Interviewer: What is the target, and where does the binder sit?

Designer: The target is an Fe-S oxidoreductase, or possibly one domain of it. The site is a largely helical, hydrophobic surface rich in tryptophan.

Interviewer: The target sequence is: MSAGPRALPLARLGYWYATGVGFLWGLIWSTGPIERHDGLWVFRGMPKWTFGRGGSCVGSCYLTDQNAGPAVLRHERVHREQWRRYGLAMPLLYALAGRDPLRNRFEVEAGLRDGGYLRGPVPRTAAAHTDRPPHQAPPTLGA

The starting design, a 68-residue minibinder, is: QSMIYQFFGFAALIFNALFGGDYEEARKIAEELIKAMKENGISELHIKRAKAIYDILLKISKKKEEEQ

Co-folded model of the target and the binder:
């Protein structure tokens, strides 16, 4: 029985497949800039139904409307590395890790504060920002 | 959101056909994508993007047939 997370066999192939599908998804739906940021392809101006919560990371593609600040991109780069590690198993493993983003190990690893799950004094309409949680209140929404 | 699953499926199927070099199949799937967009009331902006993809695939498919 495996003791901890390691790159799965064929994970790199699965990561490249996810990146290809994600890139095509972004080409079809993005109405804004497509930019390269520290190993991510960032697709802006995506319709809200095409991604979860504040944005979705598929392989090396991060797909969002306007939520691409530095904190969120740090968070999403960790999701890119999870795709590299787990390949096409990533969506299943994410689902098995639970619905509560505060307890989901993939969201915890990516940084709950950077991901906007630890809200500051005043929540915003976009995810991301604030790094000062007054209490560990559960979030009302998650991706 | 059945719409996200439906349209993501089209993207995956087009990519699969492209990866396999089957540009005629990719074109056919792009055509079905356009039909699904119209049936779901998708804006003309995105339909035009799908049509541009379709047109590129059609040109590639015809060129590959001429080379064969």
């Amino acid at each position: 029985m495996s003791a901890g997370p390691r790159a799965l066999p064929l994970a790199r192939l699965g990561y490249w497949y996810a990146t290809g599908v994600g890139f095509l998804w972004g080409l079809i739906w993005s109405t804004g800039p497509i930019e390269r940021h520290d190993g991510l392809w960032v697709f802006r101006g995506m319709p809200k139904w095409t991604f979860g919560r504040g944005g979705s990371c598929v392989g090396s593609c991060y797909l969002t409307d306007q939520n691409a600040g530095p904190a969120v991109l740090r968070h999403e780069r960790v999701h890119r590395e999870q795709w590299r590690r787990y390949g096409l198993a990533m969506p299943l493993l994410y689902a098995l890790a639970g619905r509560d983003p505060l307890r989901n190990r993939f969201e915890v690893e990516a940084g709950l504060r950077d991901g906007g799950y630890l809200r500051g004094p005043v929540p915003r309409t976009a995810a991301a920002h604030t790094d000062r949680p007054p209490h560990q209140a559960p979030p009302t929404l998650g991706a | 959101q059945s719409m996200i699953y439906q349209f993501f499926g089209f993207a995956a199927l087009i990519f699969n056909a492209l990866f396999g070099g089957d540009y005629e199949e990719a074109r056919k799937i792009a055509e079905e994508l356009i039909k699904a967009m119209k049936e779901n009331g998708i804006s003309e902006l995105h339909i035009k993007r799908a049509k541009a993809i379709y047109d590129i695939l059609l040109k590639i498919s015809k060129k590959k047939e001429e080379e064969q």

How do they meet?

Designer: Every structure and binding effect here is a computed prediction, plausible perhaps, but not measured. On binder helix 1, M3, I4, F7 and F8 gather around target W25, W29 and W49, while A12, I14, F15 and N16 cover target Y17, G20, V21 and L24. Binder M37, I42 and H46 also touch target W29, and binder R49, on helix 3, hydrogen-bonds to the target backbone.

Interviewer: Can the binder variant F15→L/I53→L out-bind the starting design?

Designer: No, it is predicted to fall far short. Leucine 15 touches the same target residues as the phenylalanine, Y17, G20, V21 and L24, and leucine 53 settles against target L24. However, binder I4 and F7 lose some of their tryptophan contacts. That looser packing may be the cost, though neither change can be singled out.

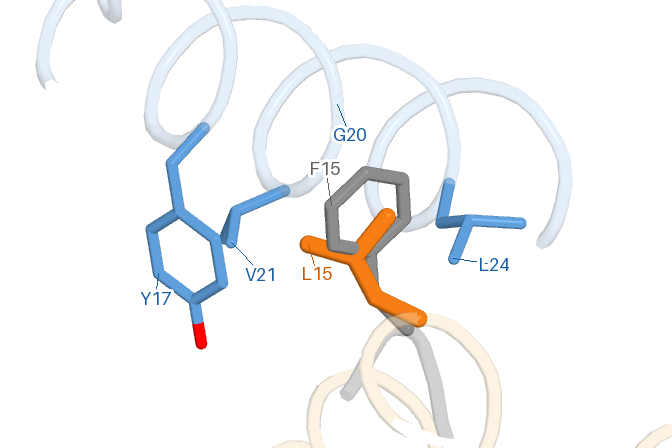
F15→L beside target Y17, G20, V21 and L24, with the old side chain gray, the new one orange and target residues blue. These views use one predicted model apiece and draw its polar contacts as dashes; only those that persist from model to model count as bonds in the text.

Interviewer: Does A12→G/I42→V bind more tightly or more loosely?

Designer: Far more loosely, by prediction. Glycine 12 loses alanine's contact with target V21, and binder N16 stops resting on target Y17. Valine 42, in a loop, still reaches target W29. Glycine's flexibility may also unsettle helix 1.

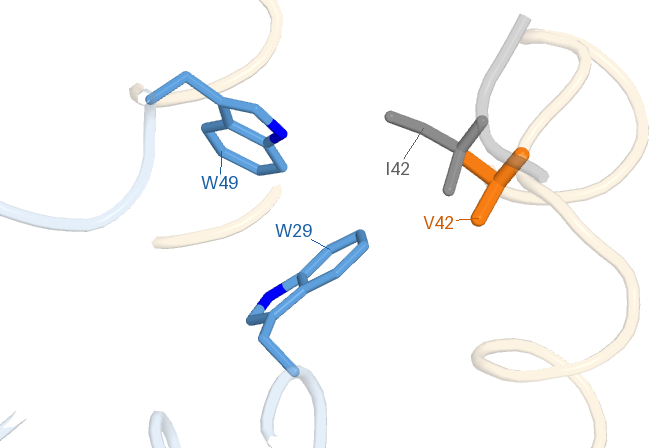
I42→V with target W29 and W49.

Interviewer: How does F15→L/I53→F look for binding?

Designer: Poor; predicted binding deteriorates sharply. This step takes a ring away from target Y17 and V21 and adds one on helix 3, where isoleucine only grazes target L24 and I28. The variant cannot be placed reliably, so crowding there is only a guess.

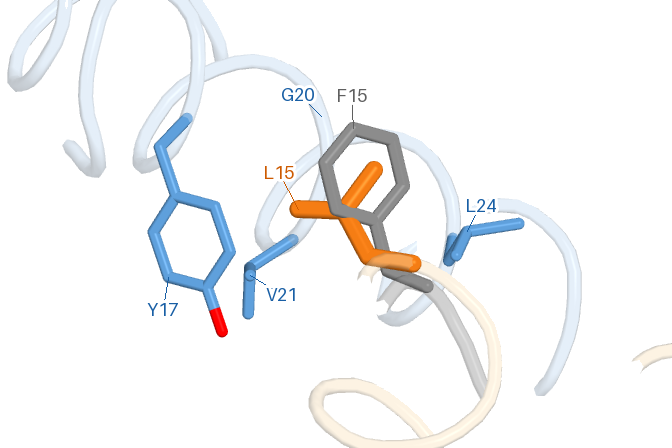
F15→L among target Y17, G20, V21 and L24.

Interviewer: N16→V/L33→V: keep or toss?

Designer: Toss; modelled binding is much worse. Valine cannot make asparagine's side-chain hydrogen bond to target Y17, and position 33, on helix 2, loses its faint touch on target I28. The binder shifts, with its F7 leaving target W29. The missing hydrogen bond may have helped hold helix 1 in register.

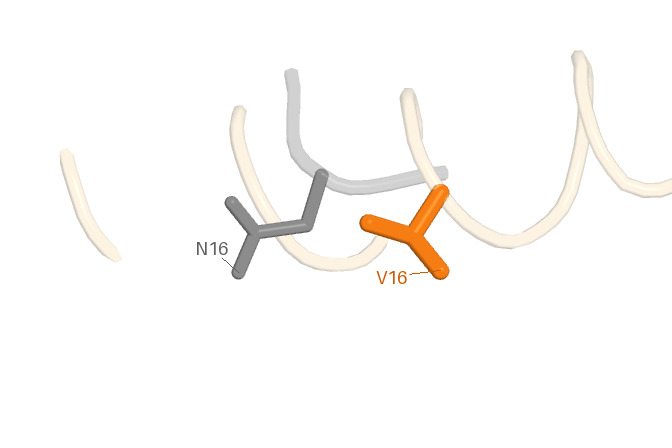
N16→V, with the old binder laid onto the new pose and no target residue near enough to draw.

Interviewer: Does M3→L/I4→V/F15→Y/I42→M strengthen binding?

Designer: No, it is expected to get far weaker. The original residues cover much of the site: M3 and I4 at target W49, F15 around target G20, and I42 at target W29. With all of them changed and no trustworthy arrangement for the variant, the cause stays open.

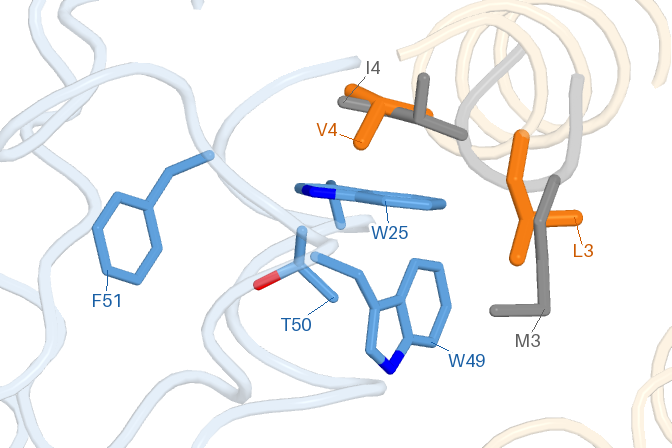
M3→L/I4→V near target W25, W49, T50 and F51.

Interviewer: Is M3→V/H46→V beneficial, detrimental or neutral?

Designer: Strongly detrimental in the prediction. Binder M3 lies against target W49, and binder H46 against target W29 and P47. The new contacts are uncertain, but valine is short and a mediocre helix former, so it may reach neither tryptophan well.

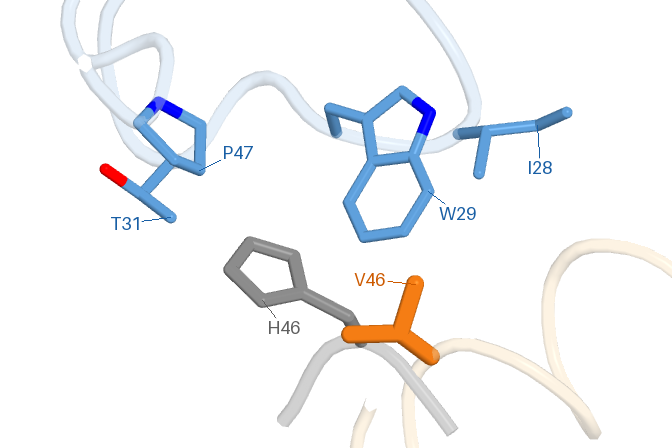
H46→V with target I28, W29, T31 and P47.

Interviewer: Can Q1→H/A11→K out-bind the starting design?

Designer: No, its computed binding falls far short, and no dependable placement emerges. Binder Q1 has no lasting target contact, but A11 sits just off target V21, L24 and W25. Lysine there would probably bury a charge among hydrophobic side chains.

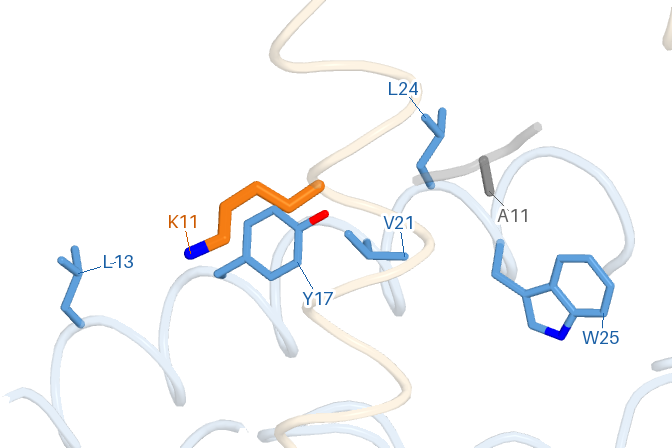
A11→K laid onto the earlier design's pose, near target Y17, V21, L24 and W25.

Interviewer: Is binding tighter or looser with N16→T/L18→A?

Designer: Tighter, as modelled, and this becomes the best design so far. Threonine 16 keeps the hydrogen bond to target Y17, while position 18 stays off the target. On helix 3, R49 now leans on target I28, and I53 on target L24 and I28. That closer seating may explain the gain, and both changes carry forward.

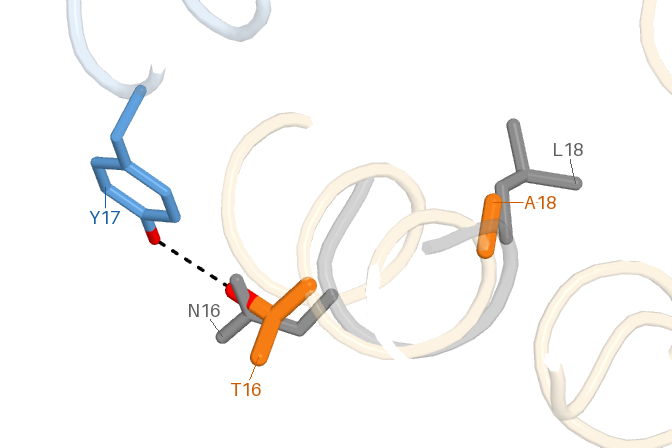
N16→T/L18→A with target Y17.

Interviewer: How does F7→M/H46→Q look on that background?

Designer: Poor; predicted binding declines. Methionine 7 still meets target W25, W29 and W49. Glutamine 46 stays on target W29 and hydrogen-bonds to its backbone, where histidine bonds to that of target I28. The contacts explain little, though flat rings may fit these tryptophans better than flexible chains.

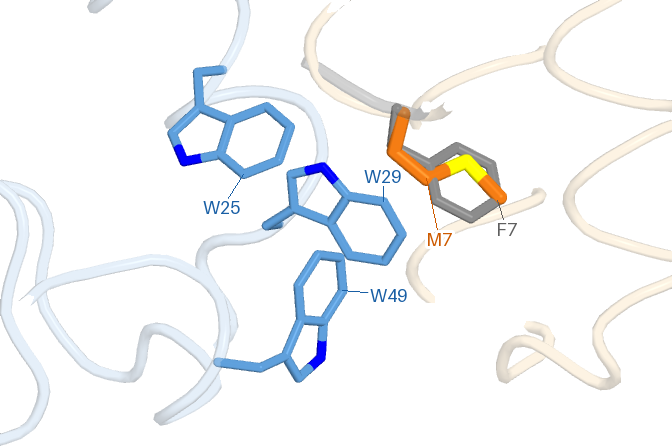
F7→M among target W25, W29 and W49.

Interviewer: Keep or toss Y5→L/A11→R?

Designer: Toss; expected binding drops steeply, and the binder's position becomes uncertain. Binder Y5 makes no consistent contact, whereas A11 now rests on target L24. Arginine, like lysine earlier, would bring a long, charged chain into that greasy patch, which seems the likelier problem.

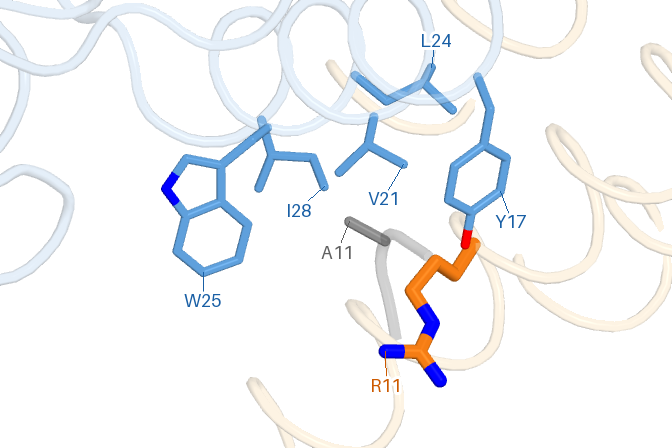
A11→R facing target V21, L24, W25 and I28.

Interviewer: Does R49→E/I53→S strengthen binding?

Designer: No, predicted binding is much weaker, with no credible bound structure. Binder R49 donates hydrogen bonds to the backbone of target L27 and S30, which glutamate cannot do. Serine would also give up isoleucine's hydrophobic contact with target L24 and I28.

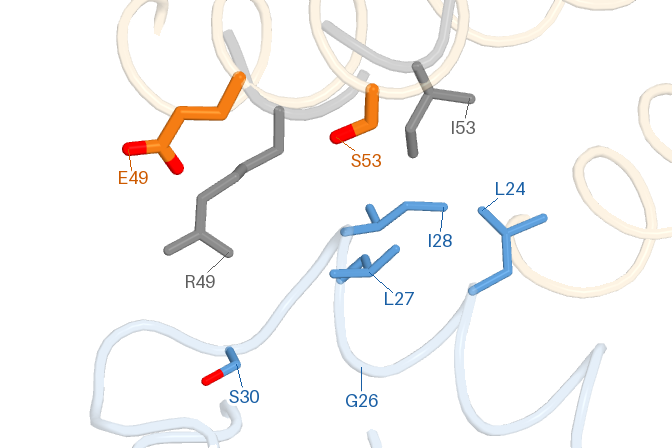
R49→E/I53→S laid onto the earlier design's pose, beside target L24, L27, I28 and S30.

Interviewer: Which label fits T16→V/H46→N: beneficial, detrimental or neutral?

Designer: Detrimental, by a wide computed margin. Valine resembles threonine in shape but lacks the hydroxyl for bonding to target Y17. Asparagine offers target W29 less surface than histidine's ring. Either could matter, as the new geometry is unresolved.

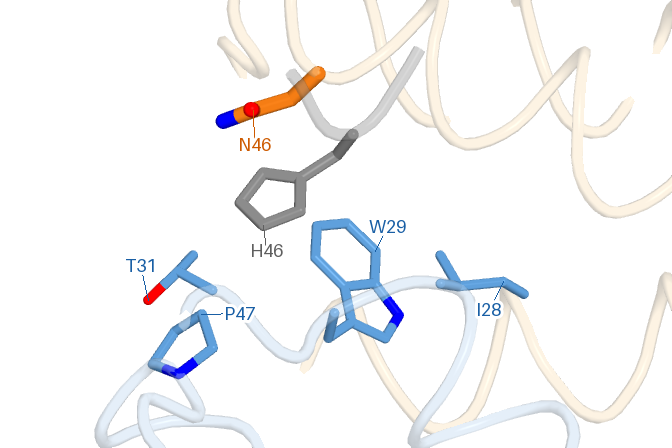
H46→N laid onto the earlier design's pose, near target I28, W29, T31 and P47.

Interviewer: Can F7→D/F15→M out-bind the best design so far?

Designer: No, it is predicted to trail badly. Aspartate 7 only brushes target W25, where phenylalanine engages target W25, W29 and W49, and the binder moves. Methionine 15 keeps the old contacts and adds target L24, so I suspect the small, charged residue among the tryptophans.

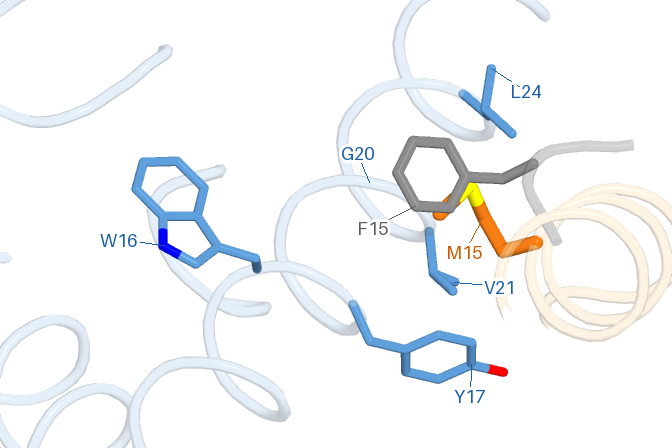
F15→M with target W16, Y17, G20, V21 and L24.

Interviewer: Does Q1→L/A11→I bind more tightly or more loosely?

Designer: Neither; modelled binding is about the same, so the changes are not kept. Position 1 stays free. Isoleucine 11 reaches beyond target L24 to W25 and I28, but binder I14 loses target L24 and binder F19 loses target L13. A larger hydrophobic residue seems to fit, with gains and losses perhaps cancelling.

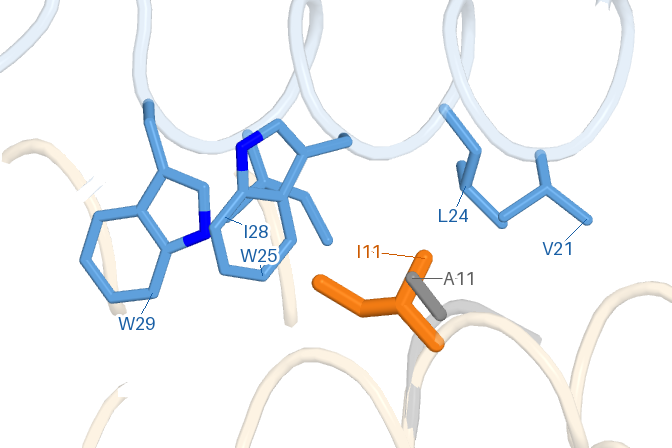
A11→I beside target V21, L24, W25, I28 and W29.

Interviewer: How does I4→K/I53→A look?

Designer: Promising: predicted binding improves, and both changes join the best design so far. Lysine 4 lies along target W49 and T50, where isoleucine meets target W25 and W49. Alanine 53 trades target L24 and I28 for L27. Binder A50 gains target I28, and the backbone of binder A12 hydrogen-bonds to target Y17. Lysine's carbon stem may supply the packing while the small alanine lets helix 3 resettle.

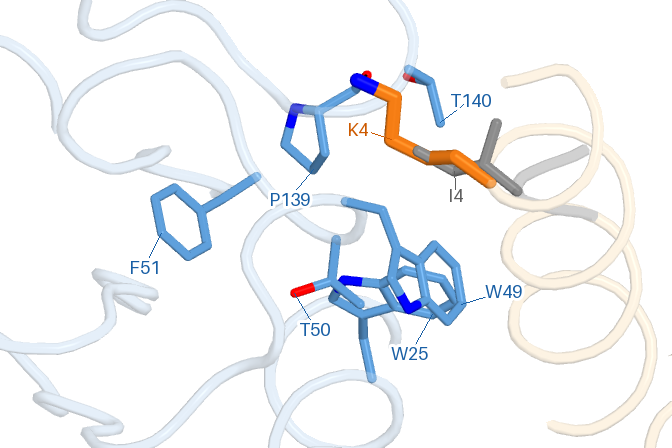
I4→K near target W25, W49, T50 and F51.

Interviewer: Y5→E/A11→L/A12→Q/E39→D: keep or toss?

Designer: Keep; computed binding improves, making this the best design so far. Leucine 11 spans target V21, L24, W25 and I28, where alanine reaches only L24. Glutamine 12 retains the backbone bond to target Y17 but leaves V21, and positions 5 and 39 have no stable target contact. Binder F15 and L57 gain target L24 as binder I14 loses it. Filling the hydrophobic patch is the likeliest benefit, though this step does not isolate it.

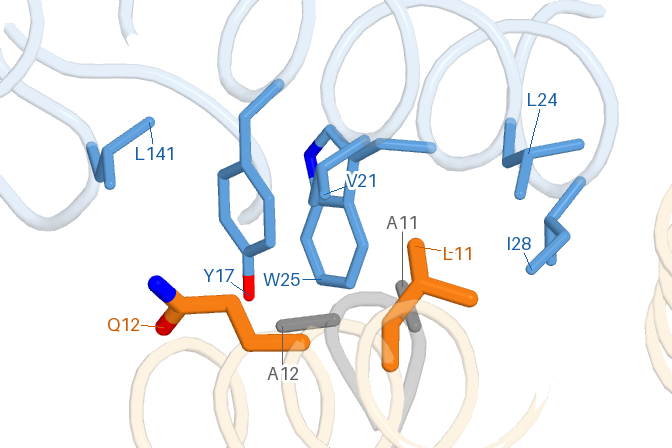
A11→L/A12→Q with target Y17, V21, L24, W25 and I28.

Interviewer: Does F8→Y/L11→S strengthen binding?

Designer: No, it is expected to weaken. Serine 11 keeps only target L24, and binder F15 and L57 lose that residue. Tyrosine 8 still covers target V21 and W25, swapping target L141 for A143. The small, polar serine probably leaves the patch underfilled.

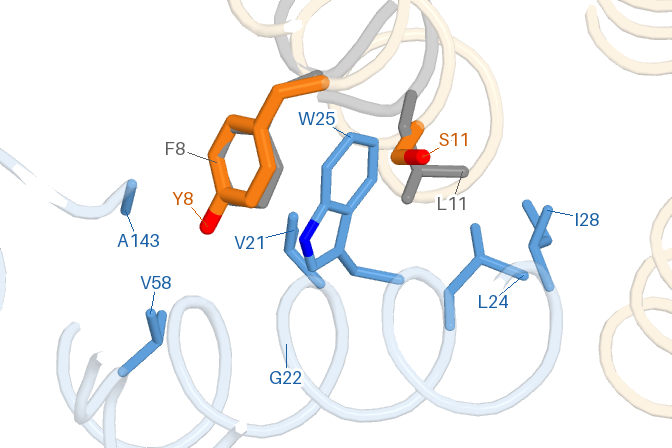
F8→Y/L11→S beside target V21, L24, W25, I28 and A143.

Interviewer: Choose a label for F8→H/A50→M/A53→Q/I56→N: beneficial, detrimental or neutral.

Designer: Heavily detrimental, the prediction says, with no reliable placement. Histidine is more polar than the phenylalanine lying on target V21, W25 and L141. On helix 3, both alanines grow and an isoleucine turns polar, facing target L27 and I28. Crowding and lost hydrophobic contact are both possible.

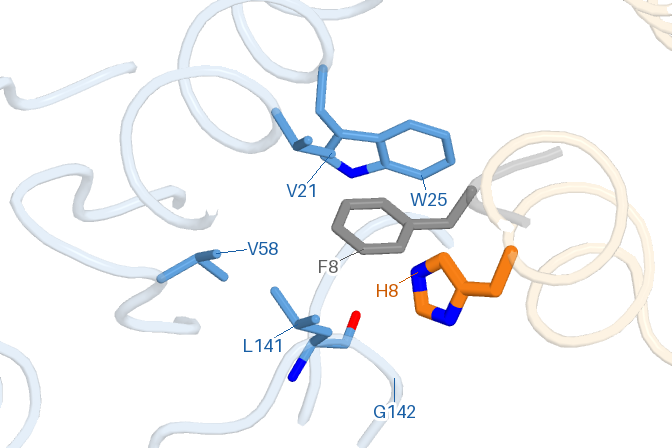
F8→H laid onto the earlier design's pose, near target V21, W25, V58 and L141.

Interviewer: Can Q12→M/R49→I out-bind the best design so far?

Designer: No, predicted binding falls far short, and the bound arrangement is unclear. Binder Q12 bonds to target Y17 through its backbone, which methionine could also do. Isoleucine cannot replace arginine's hydrogen bonds to target L27 and S30, so position 49 is the stronger suspect.

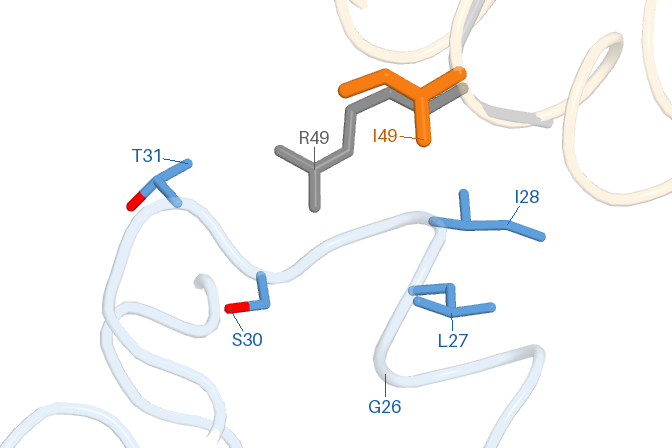
R49→I with target G26, L27, I28, S30 and T31.

Interviewer: Which design comes out best overall?

Designer: The one carrying I4→K/Y5→E/A11→L/A12→Q/N16→T/L18→A/E39→D/I53→A. It is predicted to bind far better than the start, and its interface is modelled with confidence.

Its sequence is: QSMKEQFFGFLQLIFTAAFGGDYEEARKIAEELIKAMKDNGISELHIKRAKAAYDILLKISKKKEEEQ

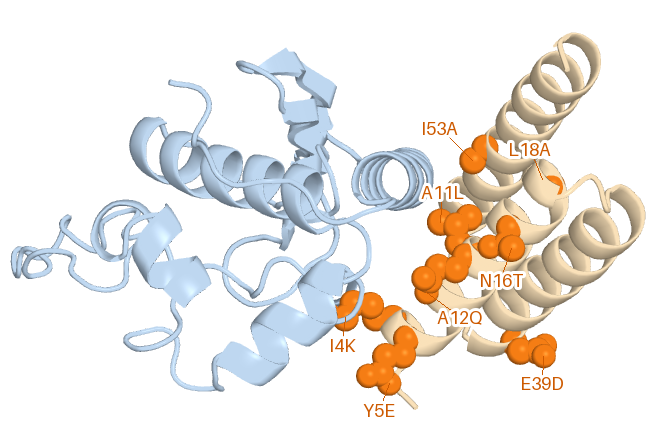
The whole final complex, with the target pale blue, the binder pale orange and side chains that differ from the start as orange spheres.

Interviewer: What does this target want from a binder?

Designer: The predictions favor a hydrophobic face on helix 1: F7 among target W25, W29 and W49, F8 on target V21 and W25, F15 over target Y17 and G20, and leucine at 11 filling the patch between target V21 and I28. They also favor hydrogen bonds around that core, from binder T16 to target Y17 and from binder H46 and R49 to the target backbone. Small alanines suit binder positions 50 and 53, and lysine is accepted at 4.

They argue against charge at binder positions 7 or 11, valine at 16, replacing the interface phenylalanines, and giving up H46 or R49. Because every step combines changes, each preference is an inference, firmest where different substitutions at a position point the same way.